Minibinder design against tRNA pseudouridine synthase B from Eubacteriales

Target sequence: MLDAGIIVMDKPSGFTSFDVIGKLRGILHTRKMGHTGTLDPIATGVLVVCVGRATKLVSKLTAEDKIYEAGILFGEKRDTGDITGKVIETSDREITAGELNEAAAAFTGDIDQIPPMYSAKKVNGKRLYEYAREGIEVEREPEHIHIFTIELLDFSYPHAKILVHCSKGTYIRTLIEDISEKAGTYGTMESLRRLKNGDFSIDEAVTFEELEAAEDPWELVHPVEV

Starting binder sequence: QEDEEDKKIAKEFLYQLENNLYWAYYEYDQGLDELEDKGYKPGSKEYKEPKKKIEKKLNKVKERSKKLAIELLDMTDEEVEKLFKKYKSLFE

Predicted complex (target, then binder):
């Protein structure tokens, strides 16, 4: 058992980042843990987890740059900004890969993002919306982010896949919506996979299957000095 | 009375509430560590004064989270306290 360690997880789809920590506590039989940048349940990929005294590193690692692979579905805007949400706007305008690349160029460099807001159900929605909005509005100040690169990996209308190298705090859902609207259509996030968090890469990440098959799961935890 | 949309909204809201609690407890823990790293002794004015500010920030998040969890998610006081303990324990 290490006093301080880091494990690079490949978070499975459907798990919250907190579900990952909960399961890791059971596998490693230790309590003190923190993750270094929340991944939503739909997302997969790199989730760096600090164990023991390494939780002092959470803030530093959360601040590191990220690389994401994101799937886009054009023609729809959804209340959540991703395919789990309800369609709220549509467009039948077909765009080309060239139009997508041109629009994406406008979002490279230093930009401000306003975090997305959730819409509430109409019937009881004013009350739920107001309460959810109070929670979101505490965090809704513009975030200053930097987009280093946006690369188009695949394009087959109405689908595209992009690779985004960005600073901490980047909302990929918002980026997709903004790029799509700049291109003259709507688009929503249909998949998200984090490939890097700072120097930690998906190539070194472990799955729960690997951890559960390991004779000693602590061998997959990298010791660190804090 | 609950349909698919209401369940989805509730799940998303609980996720946001839990995320807010996670960072609030992390920041609380790191705030105390920072005071100790500066060499301020527990009980001194240099420790007590900033600790009150750190505690106030955590308590604001907890009070808002409790109100919303009870009113929107129909959680009991006991269920809310269980959530608080869950996220507090990550840093103890």
């Amino acid at each position: 058992m290490l006093d301080a360690g880091i494990i690079v997880m490949d978070k499975p789809s459907g798990f919250t980042s907190f579900d990952v920590i909960g399961k890791l506590r059971g596998i490693l039989h230790t309590r003190k843990m923190g993750h270094t940048g929340t991944l939503d349940p739909i997302a997969t990929g790199v989730l760096v987890v600090c164990v023991g005294r390494a939780t002092k590193l959470v803030s530093k690692l959360t601040a590191e740059d990220k690389i994401y692979e994101a799937g886009i579905l054009f023609g729809e805007k959804r209340d959540t900004g991703d395919i789990t949400g309800k369609v709220i706007e549509t467009s039948d305008r077909e765009i080309t890969a060239g139009e997508l690349n041109e629009a994406a160029a406008a979002f490279t460099g230093d930009i401000d993002q306003i975090p997305p807001m959730y819409s509430a159900k109409k019937v009881n929605g004013k009350r739920l919306y107001e309460y959810a909005r109070e929670g979101i509005e505490v965090e809704r100040e513009p975030e200053h982010i930097h987009i280093f690169t946006i690369e188009l990996l695949d394009f087959s209308y109405p689908h595209a896949k992009i690779l985004v190298h960005c600073s901490k705090g980047t909302y990929i859902r918002t980026l997709i919506e903004d790029i799509s609207e700049k291109a003259g259509t709507y688009g929503t996030m249909e998949s998200l996979r984090r490939l890097k968090n700072g120097d930690f890469s998906i190539d070194e990440a472990v799955t729960f299957e690997e951890l559960e098959a390991a004779e000693d799961p602590w061998e997959l935890v990298h010791p660190v000095e804090v | 009375q609950e349909d698919e949309e209401d369940k989805k909204i509730a799940k998303e809201f609980l996720y946001q509430l839990e995320n807010n609690l996670y960072w609030a407890y992390y920041e609380y823990d790191q705030g105390l560590d920072e005071l100790e790293d500066k060499g301020y002794k527990p009980g001194s004015k240099e420790y007590k004064e900033p600790k009150k500010k750190i505690e106030k920030k955590l308590n604001k998040v907890k009070e808002r989270s409790k109100k919303l969890a009870i009113e929107l998610l129909d959680m009991t006081d006991e269920e809310v306290e269980k959530l608080f303990k869950k996220y507090k324990s990550l840093f103890e």

All structures and binding outcomes below were predicted by computer, and none was measured at the bench.

1. Replacing binder Leu90 with Trp outperformed the starting design in silico. In the binder's third helix, Leu90 had rested against target Arg25 and formed a backbone hydrogen bond with target Met33. Trp kept both and also reached target Phe18 and Ile21. The larger ring probably covered more of this hydrophobic patch, outweighing the loss of a hydrogen bond from binder Ser89 to Arg25. This mutant became the template, the best design so far and the basis for further replacements.

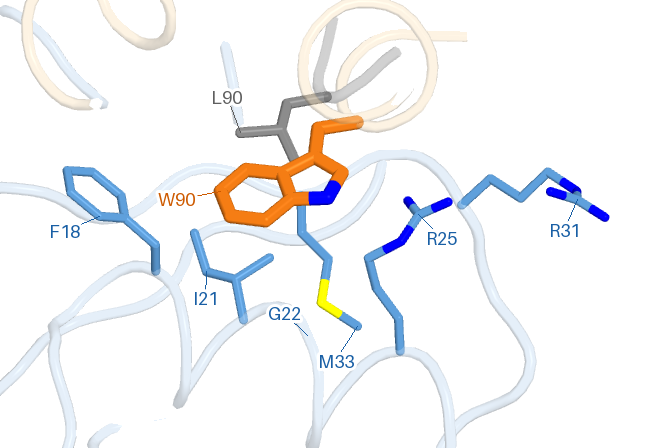
Leu90 to Trp near target Phe18, Ile21, Arg25 and Met33, with the old side chain gray, the new one orange and target residues blue. The close-ups each come from a single predicted structure, whose polar contacts are dashed; the description keeps to bonds found in a majority of the models.

2. A mutant combining Asn19 to Tyr, Asp29 to Glu, Tyr87 to Leu and Trp90 to Asn underperformed badly in silico. It could not be placed reliably on the target, so its contacts were unknown. In the template, Asn19, Tyr87 and Trp90 had all touched target Phe18, and Asp29 had paired with target Lys32. Disturbing so much around Phe18 may have been costly, but no single replacement could be blamed.

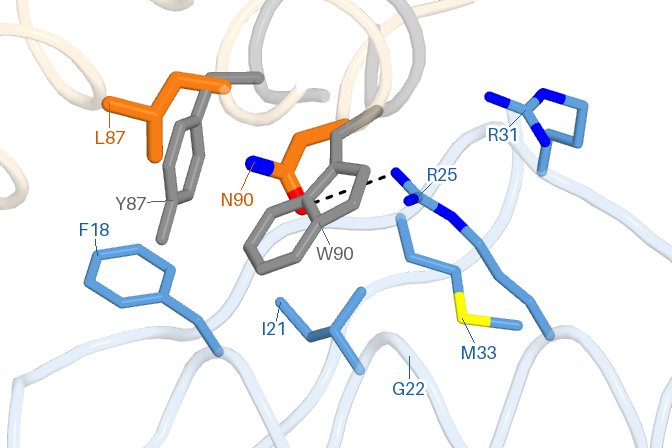
Trp90 to Asn and Tyr87 to Leu, with target Phe18, Ile21, Arg25 and Met33.

3. Glu5 to Tyr, near the start of the binder's first helix, made no appreciable computed difference. Glu5 had only grazed target Lys86, whereas Tyr lay against it and hydrogen-bonded to target Asp79. The added contacts brought no evident benefit, and the template stayed.

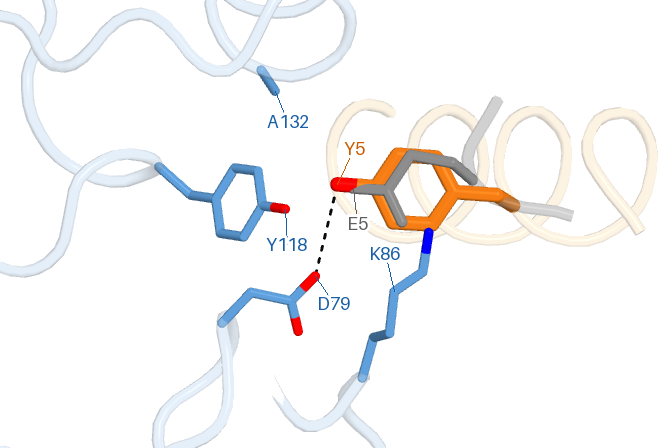
Glu5 to Tyr, with target Asp79, Lys86 and Tyr118.

4. Together, Lys8 to Glu, Ala10 to Ser, Trp23 to Arg and Asp33 to Ser were computed to be unfavorable. The binder lost salt bridges from Lys8 to target Asp79 and from Asp33 to target Lys32. Trp23 had covered target Val58 and Thr62, while Arg found no lasting partner, plausibly because a charged side chain suited that surface poorly. Position 10 stayed clear of the target. Any of the losses could have contributed, and the mutant was dropped.

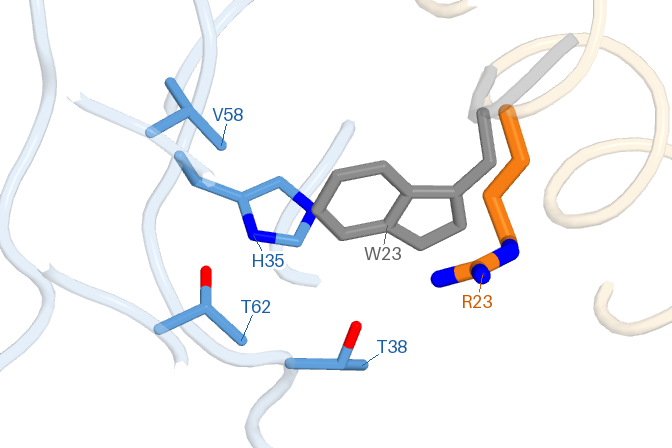
Trp23 to Arg, with target His35, Thr38, Val58 and Thr62.

5. The mutant carrying Glu5 to Asp, Glu18 to Ile, Asn19 to Trp and Asp29 to Gln fell far short of the template in silico. Asp5 gained a salt bridge to target Lys86, and Ile18 kept contact with target Phe18. Trp19 spread over target Phe18, His35 and Thr38 but gave up the hydrogen bond to Thr38, and Gln29 lost the salt bridge to target Lys32. Binder Tyr87 also left Phe18. Bulk at position 19 may have crowded the interface, although it was not tested alone.

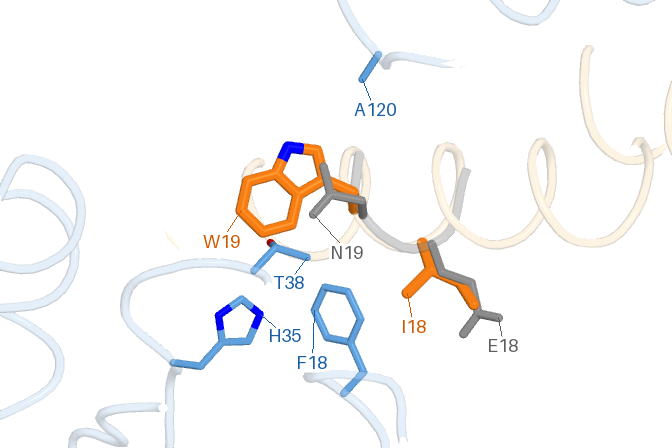
Asn19 to Trp and Glu18 to Ile, with target Phe18, His35 and Thr38.

6. Glu12 to Ile, Gln16 to Val, Tyr26 to Met and Trp90 to Met jointly performed on a par with the template in silico, and were not kept. Ile12 still met target Tyr118, while Val16 turned from that residue to target Tyr129. Met26 retained target Val58 but lost Tyr's hydrogen bonds to the target backbone. Met90 no longer reached target Arg25 yet still covered Phe18 and Ile21, suggesting that a flexible hydrophobic side chain could do much of Trp's job.

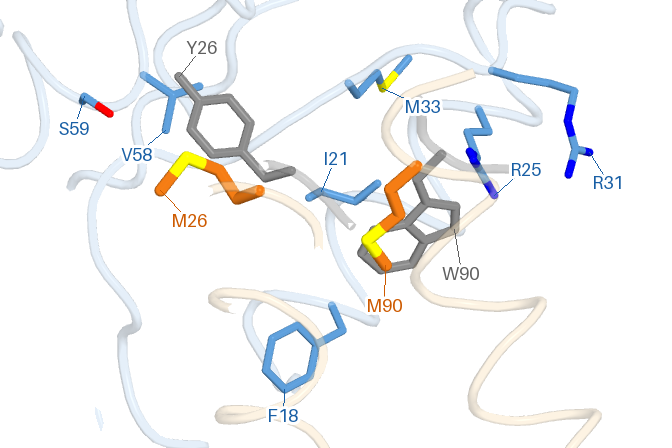
Trp90 to Met and Tyr26 to Met, with target Phe18, Ile21, Arg25, Val58 and Ser59.

7. Pairing Glu12 to Met with Tyr87 to Gln was computed to be favorable. Both positions kept their partners, target Tyr118 and Phe18 respectively. Elsewhere in the binder, Trp90 added target Gly22, Ser89 regained its hydrogen bond to target Arg25, and Tyr26 bonded to the backbone of target Lys56, though Tyr15 and Asp29 lost contacts. Met may have suited the Tyr118 ring better than a carboxylate did, but neither replacement was isolated. Both entered the template.

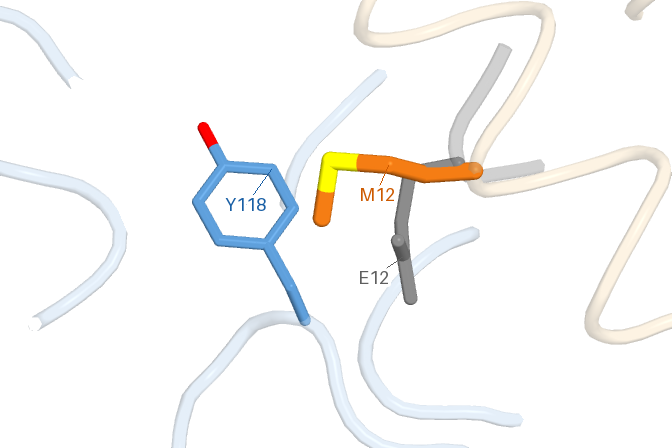
Glu12 to Met beside target Tyr118.

8. Tyr15 to Asp, Leu68 to Asn, Ser89 to Lys and Trp90 to Lys were, as a set, computed to be strongly unfavorable. No dependable binding mode emerged. The mutant removed the Tyr15 ring from target Thr16, Phe18 and Thr38, the Leu68 side chain from target Glu130, and Trp90 from its hydrophobic patch. It also put two lysines where the template met target Arg25, so charge repulsion may have compounded the lost packing.

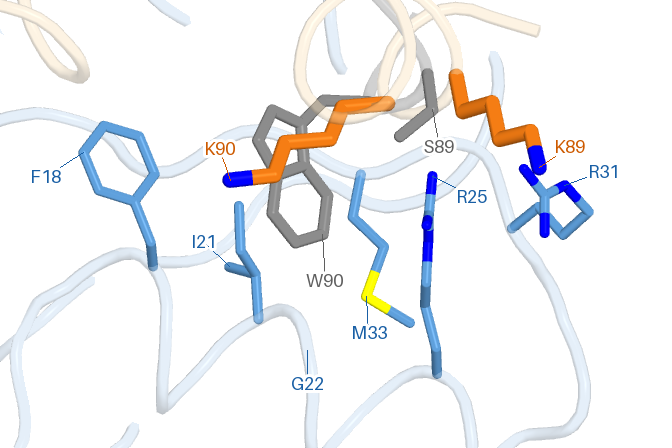
Trp90 to Lys and Ser89 to Lys, overlaid on the template's pose, with target Phe18, Ile21, Arg25 and Arg31.

9. With Phe13 to Leu, Glu18 to Asp, Arg64 to Lys and Trp90 to Asn, the binder underperformed by a wide margin in silico. Its position on the target shifted. Leu13 lost target Tyr129 and Arg133, Lys64 lost the hydrogen bond to the backbone of target Gly125, and Asp18 stayed against target Phe18. Asn90 kept the backbone bond to target Met33 and hydrogen-bonded to Arg25, but left Phe18, Ile21 and Gly22. Polar bonds apparently could not replace hydrophobic cover there, though the other replacements may have shared the blame.

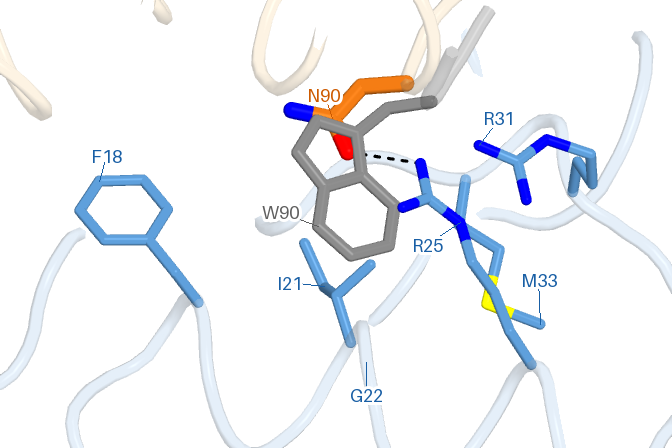
Trp90 to Asn, with target Phe18, Ile21, Gly22, Arg25 and Met33.

10. Tyr15 to Asn with Gln87 to Phe underperformed the template in silico. Tyr15 had nestled among target Thr16, Phe18 and Thr38 and hydrogen-bonded to the backbone of Leu39, whereas the shorter Asn only skimmed the area. Phe87 still touched Phe18, but the contacts from binder Ser89 to target Arg25 and binder Trp90 to target Gly22 receded. Both had appeared along with Gln87, so either replacement could have been responsible.

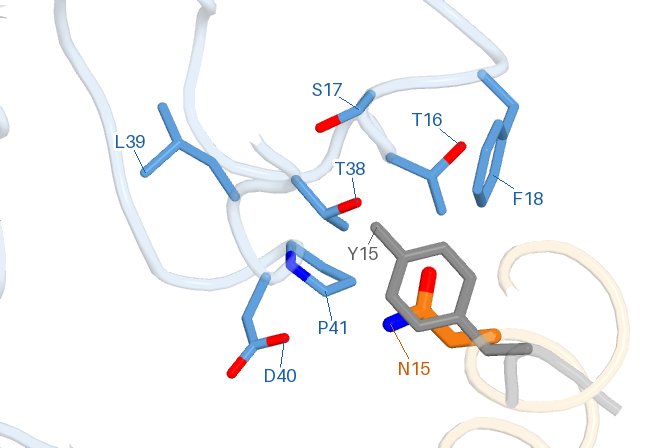
Tyr15 to Asn, with target Thr16, Phe18, Thr38, Leu39, Asp40 and Pro41.

11. A mutant with Glu5 to Tyr, Asn19 to Asp, Asn20 to Ile and Tyr26 to Gln outperformed the template in silico. Tyr5 removed a negative charge near target Asp79, bonding to it and leaning on Lys86. Asp19 preserved the hydrogen bond to target Thr38, while Ile20 gave up one to target Tyr129. Gln26 kept target Val58 and traded Tyr's backbone hydrogen bonds for a bond to target Ser59. Binder Trp23 gained target His35 and Thr36, perhaps because its smaller neighbor let the helix settle differently. Tyr5 alone had been neutral in mutant 3, and the source of the gain remained unresolved. All four replacements were carried forward.

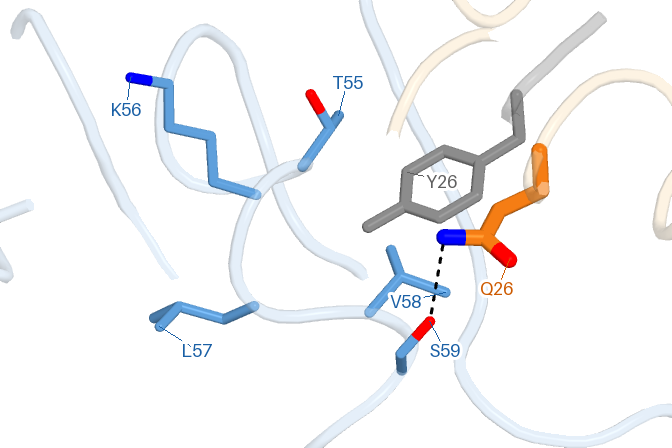
Tyr26 to Gln, with target Thr55, Lys56, Val58 and Ser59.

12. Tyr22 to His plus Glu92 to Asp was computed to be highly unfavorable. Tyr22, in the binder's first helix, had contacted target Phe18 and His35 and hydrogen-bonded to the His35 backbone. His retained only Phe18, and the binder moved. Since terminal Glu92 had merely brushed target Lys32, the shorter reach at position 22 was the likelier cause.

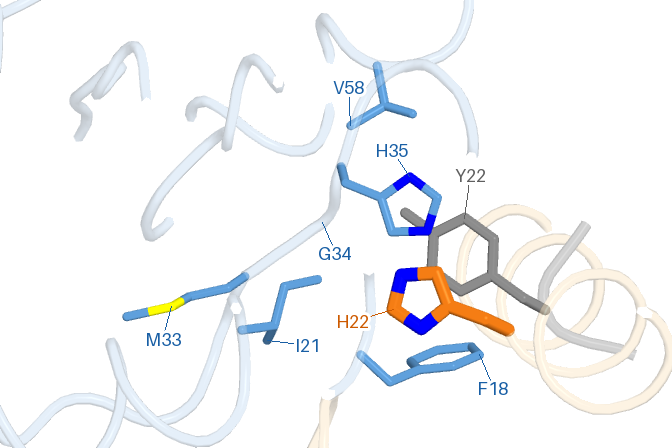
Tyr22 to His, with target Phe18, Gly34 and His35.

13. On its own, Trp90 to Lys underperformed severely in silico. Lys kept target Phe18 and the backbone bond to Met33 but lost Ile21, Gly22 and Arg25, and binder Gln87 parted from Phe18. This single replacement showed that the backbone bond was not enough. A slender, positive side chain presumably fitted poorly on a hydrophobic patch bordered by arginine.

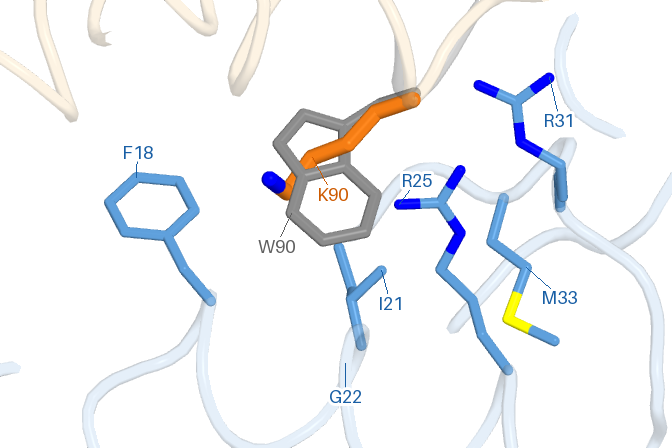
Trp90 to Lys, with target Phe18, Ile21, Gly22, Arg25 and Met33.

14. The combination of Tyr22 to Gln and Asp37 to Trp was computed to be far less favorable than the template. Like His before it, Gln22 held target Phe18 but lost His35, and the binder shifted, with Trp23 and Gln26 leaving target Val58. Trp37 lay against target Arg53 and Lys56 at the cost of Asp's salt bridge to Lys56. The repeated pattern pointed to Tyr22 as an anchor, although the lost charge pair may also have mattered.

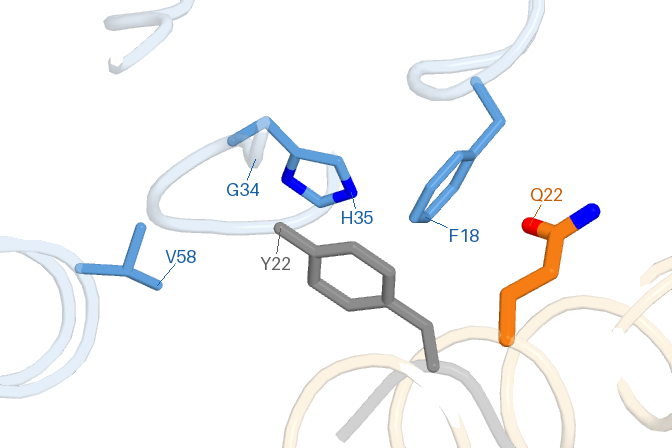
Tyr22 to Gln, with target Phe18, Gly34, His35 and Val58.

15. Tyr5 to Glu, Met12 to Arg, Asp33 to Glu and Trp90 to Met together underperformed in silico. Glu5 restored the like-charge pairing with target Asp79. Arg12 kept target Thr80 and Tyr118 and formed a salt bridge with Asp82, but sat near Arg173. Glu33 stayed against target Lys56, and Met90 lost target Gly22 and Arg25. The binder shifted, and its Glu18 and Tyr22 left target Phe18. Because Met90 had been tolerated in mutant 6, the charge changes may have contributed.

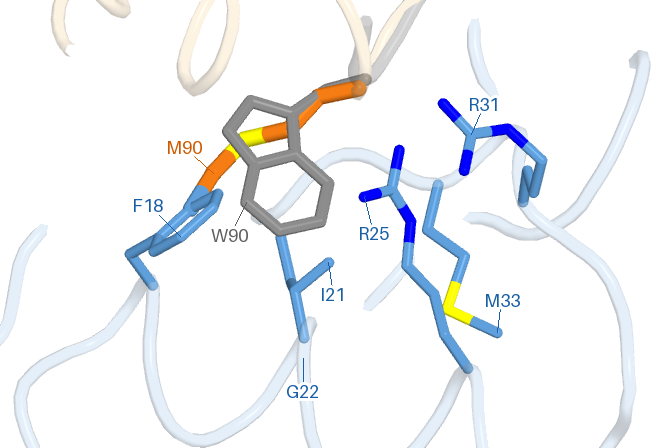
Trp90 to Met, with target Phe18, Ile21, Gly22, Arg25 and Met33.

Mutant 11 was the best design overall. It far outperformed the start in silico, with a confidently predicted interface, and carried the replacements that gave Tyr5, Met12, Asp19, Ile20, Gln26, Gln87 and Trp90.

Final binder sequence: QEDEYDKKIAKMFLYQLEDILYWAYQEYDQGLDELEDKGYKPGSKEYKEPKKKIEKKLNKVKERSKKLAIELLDMTDEEVEKLFKKQKSWFE

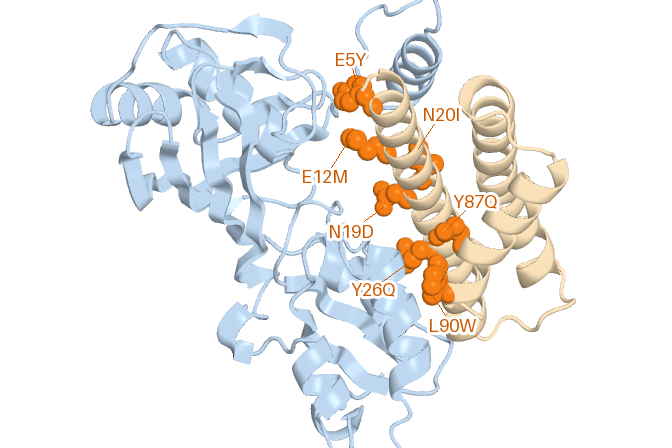
The final complex, with the target pale blue, the binder pale orange and side chains that differ from the start as orange spheres.

The predictions most clearly favored a large hydrophobic side chain at binder position 90, covering target Phe18, Ile21, Gly22 and Arg25. Trp served best, Met was tolerated in one setting, and Lys and Asn appeared only in much poorer mutants. On evidence from combined replacements, they also favored Tyr22 reaching the target His35 backbone, Tyr15 by target Thr16 and Pro41, Trp23 over target Val58 and Thr62, and a small hydrogen-bonding residue at 19 facing target Thr38. Met12 against target Tyr118, Gln26 by target Ser59 and Gln87 beside target Phe18 accompanied gains without being isolated. The changes to avoid, as modeled, were shrinking or charging the aromatic anchors, adding bulk at 19, and placing like charges near target Arg25, Arg173 or possibly Asp79.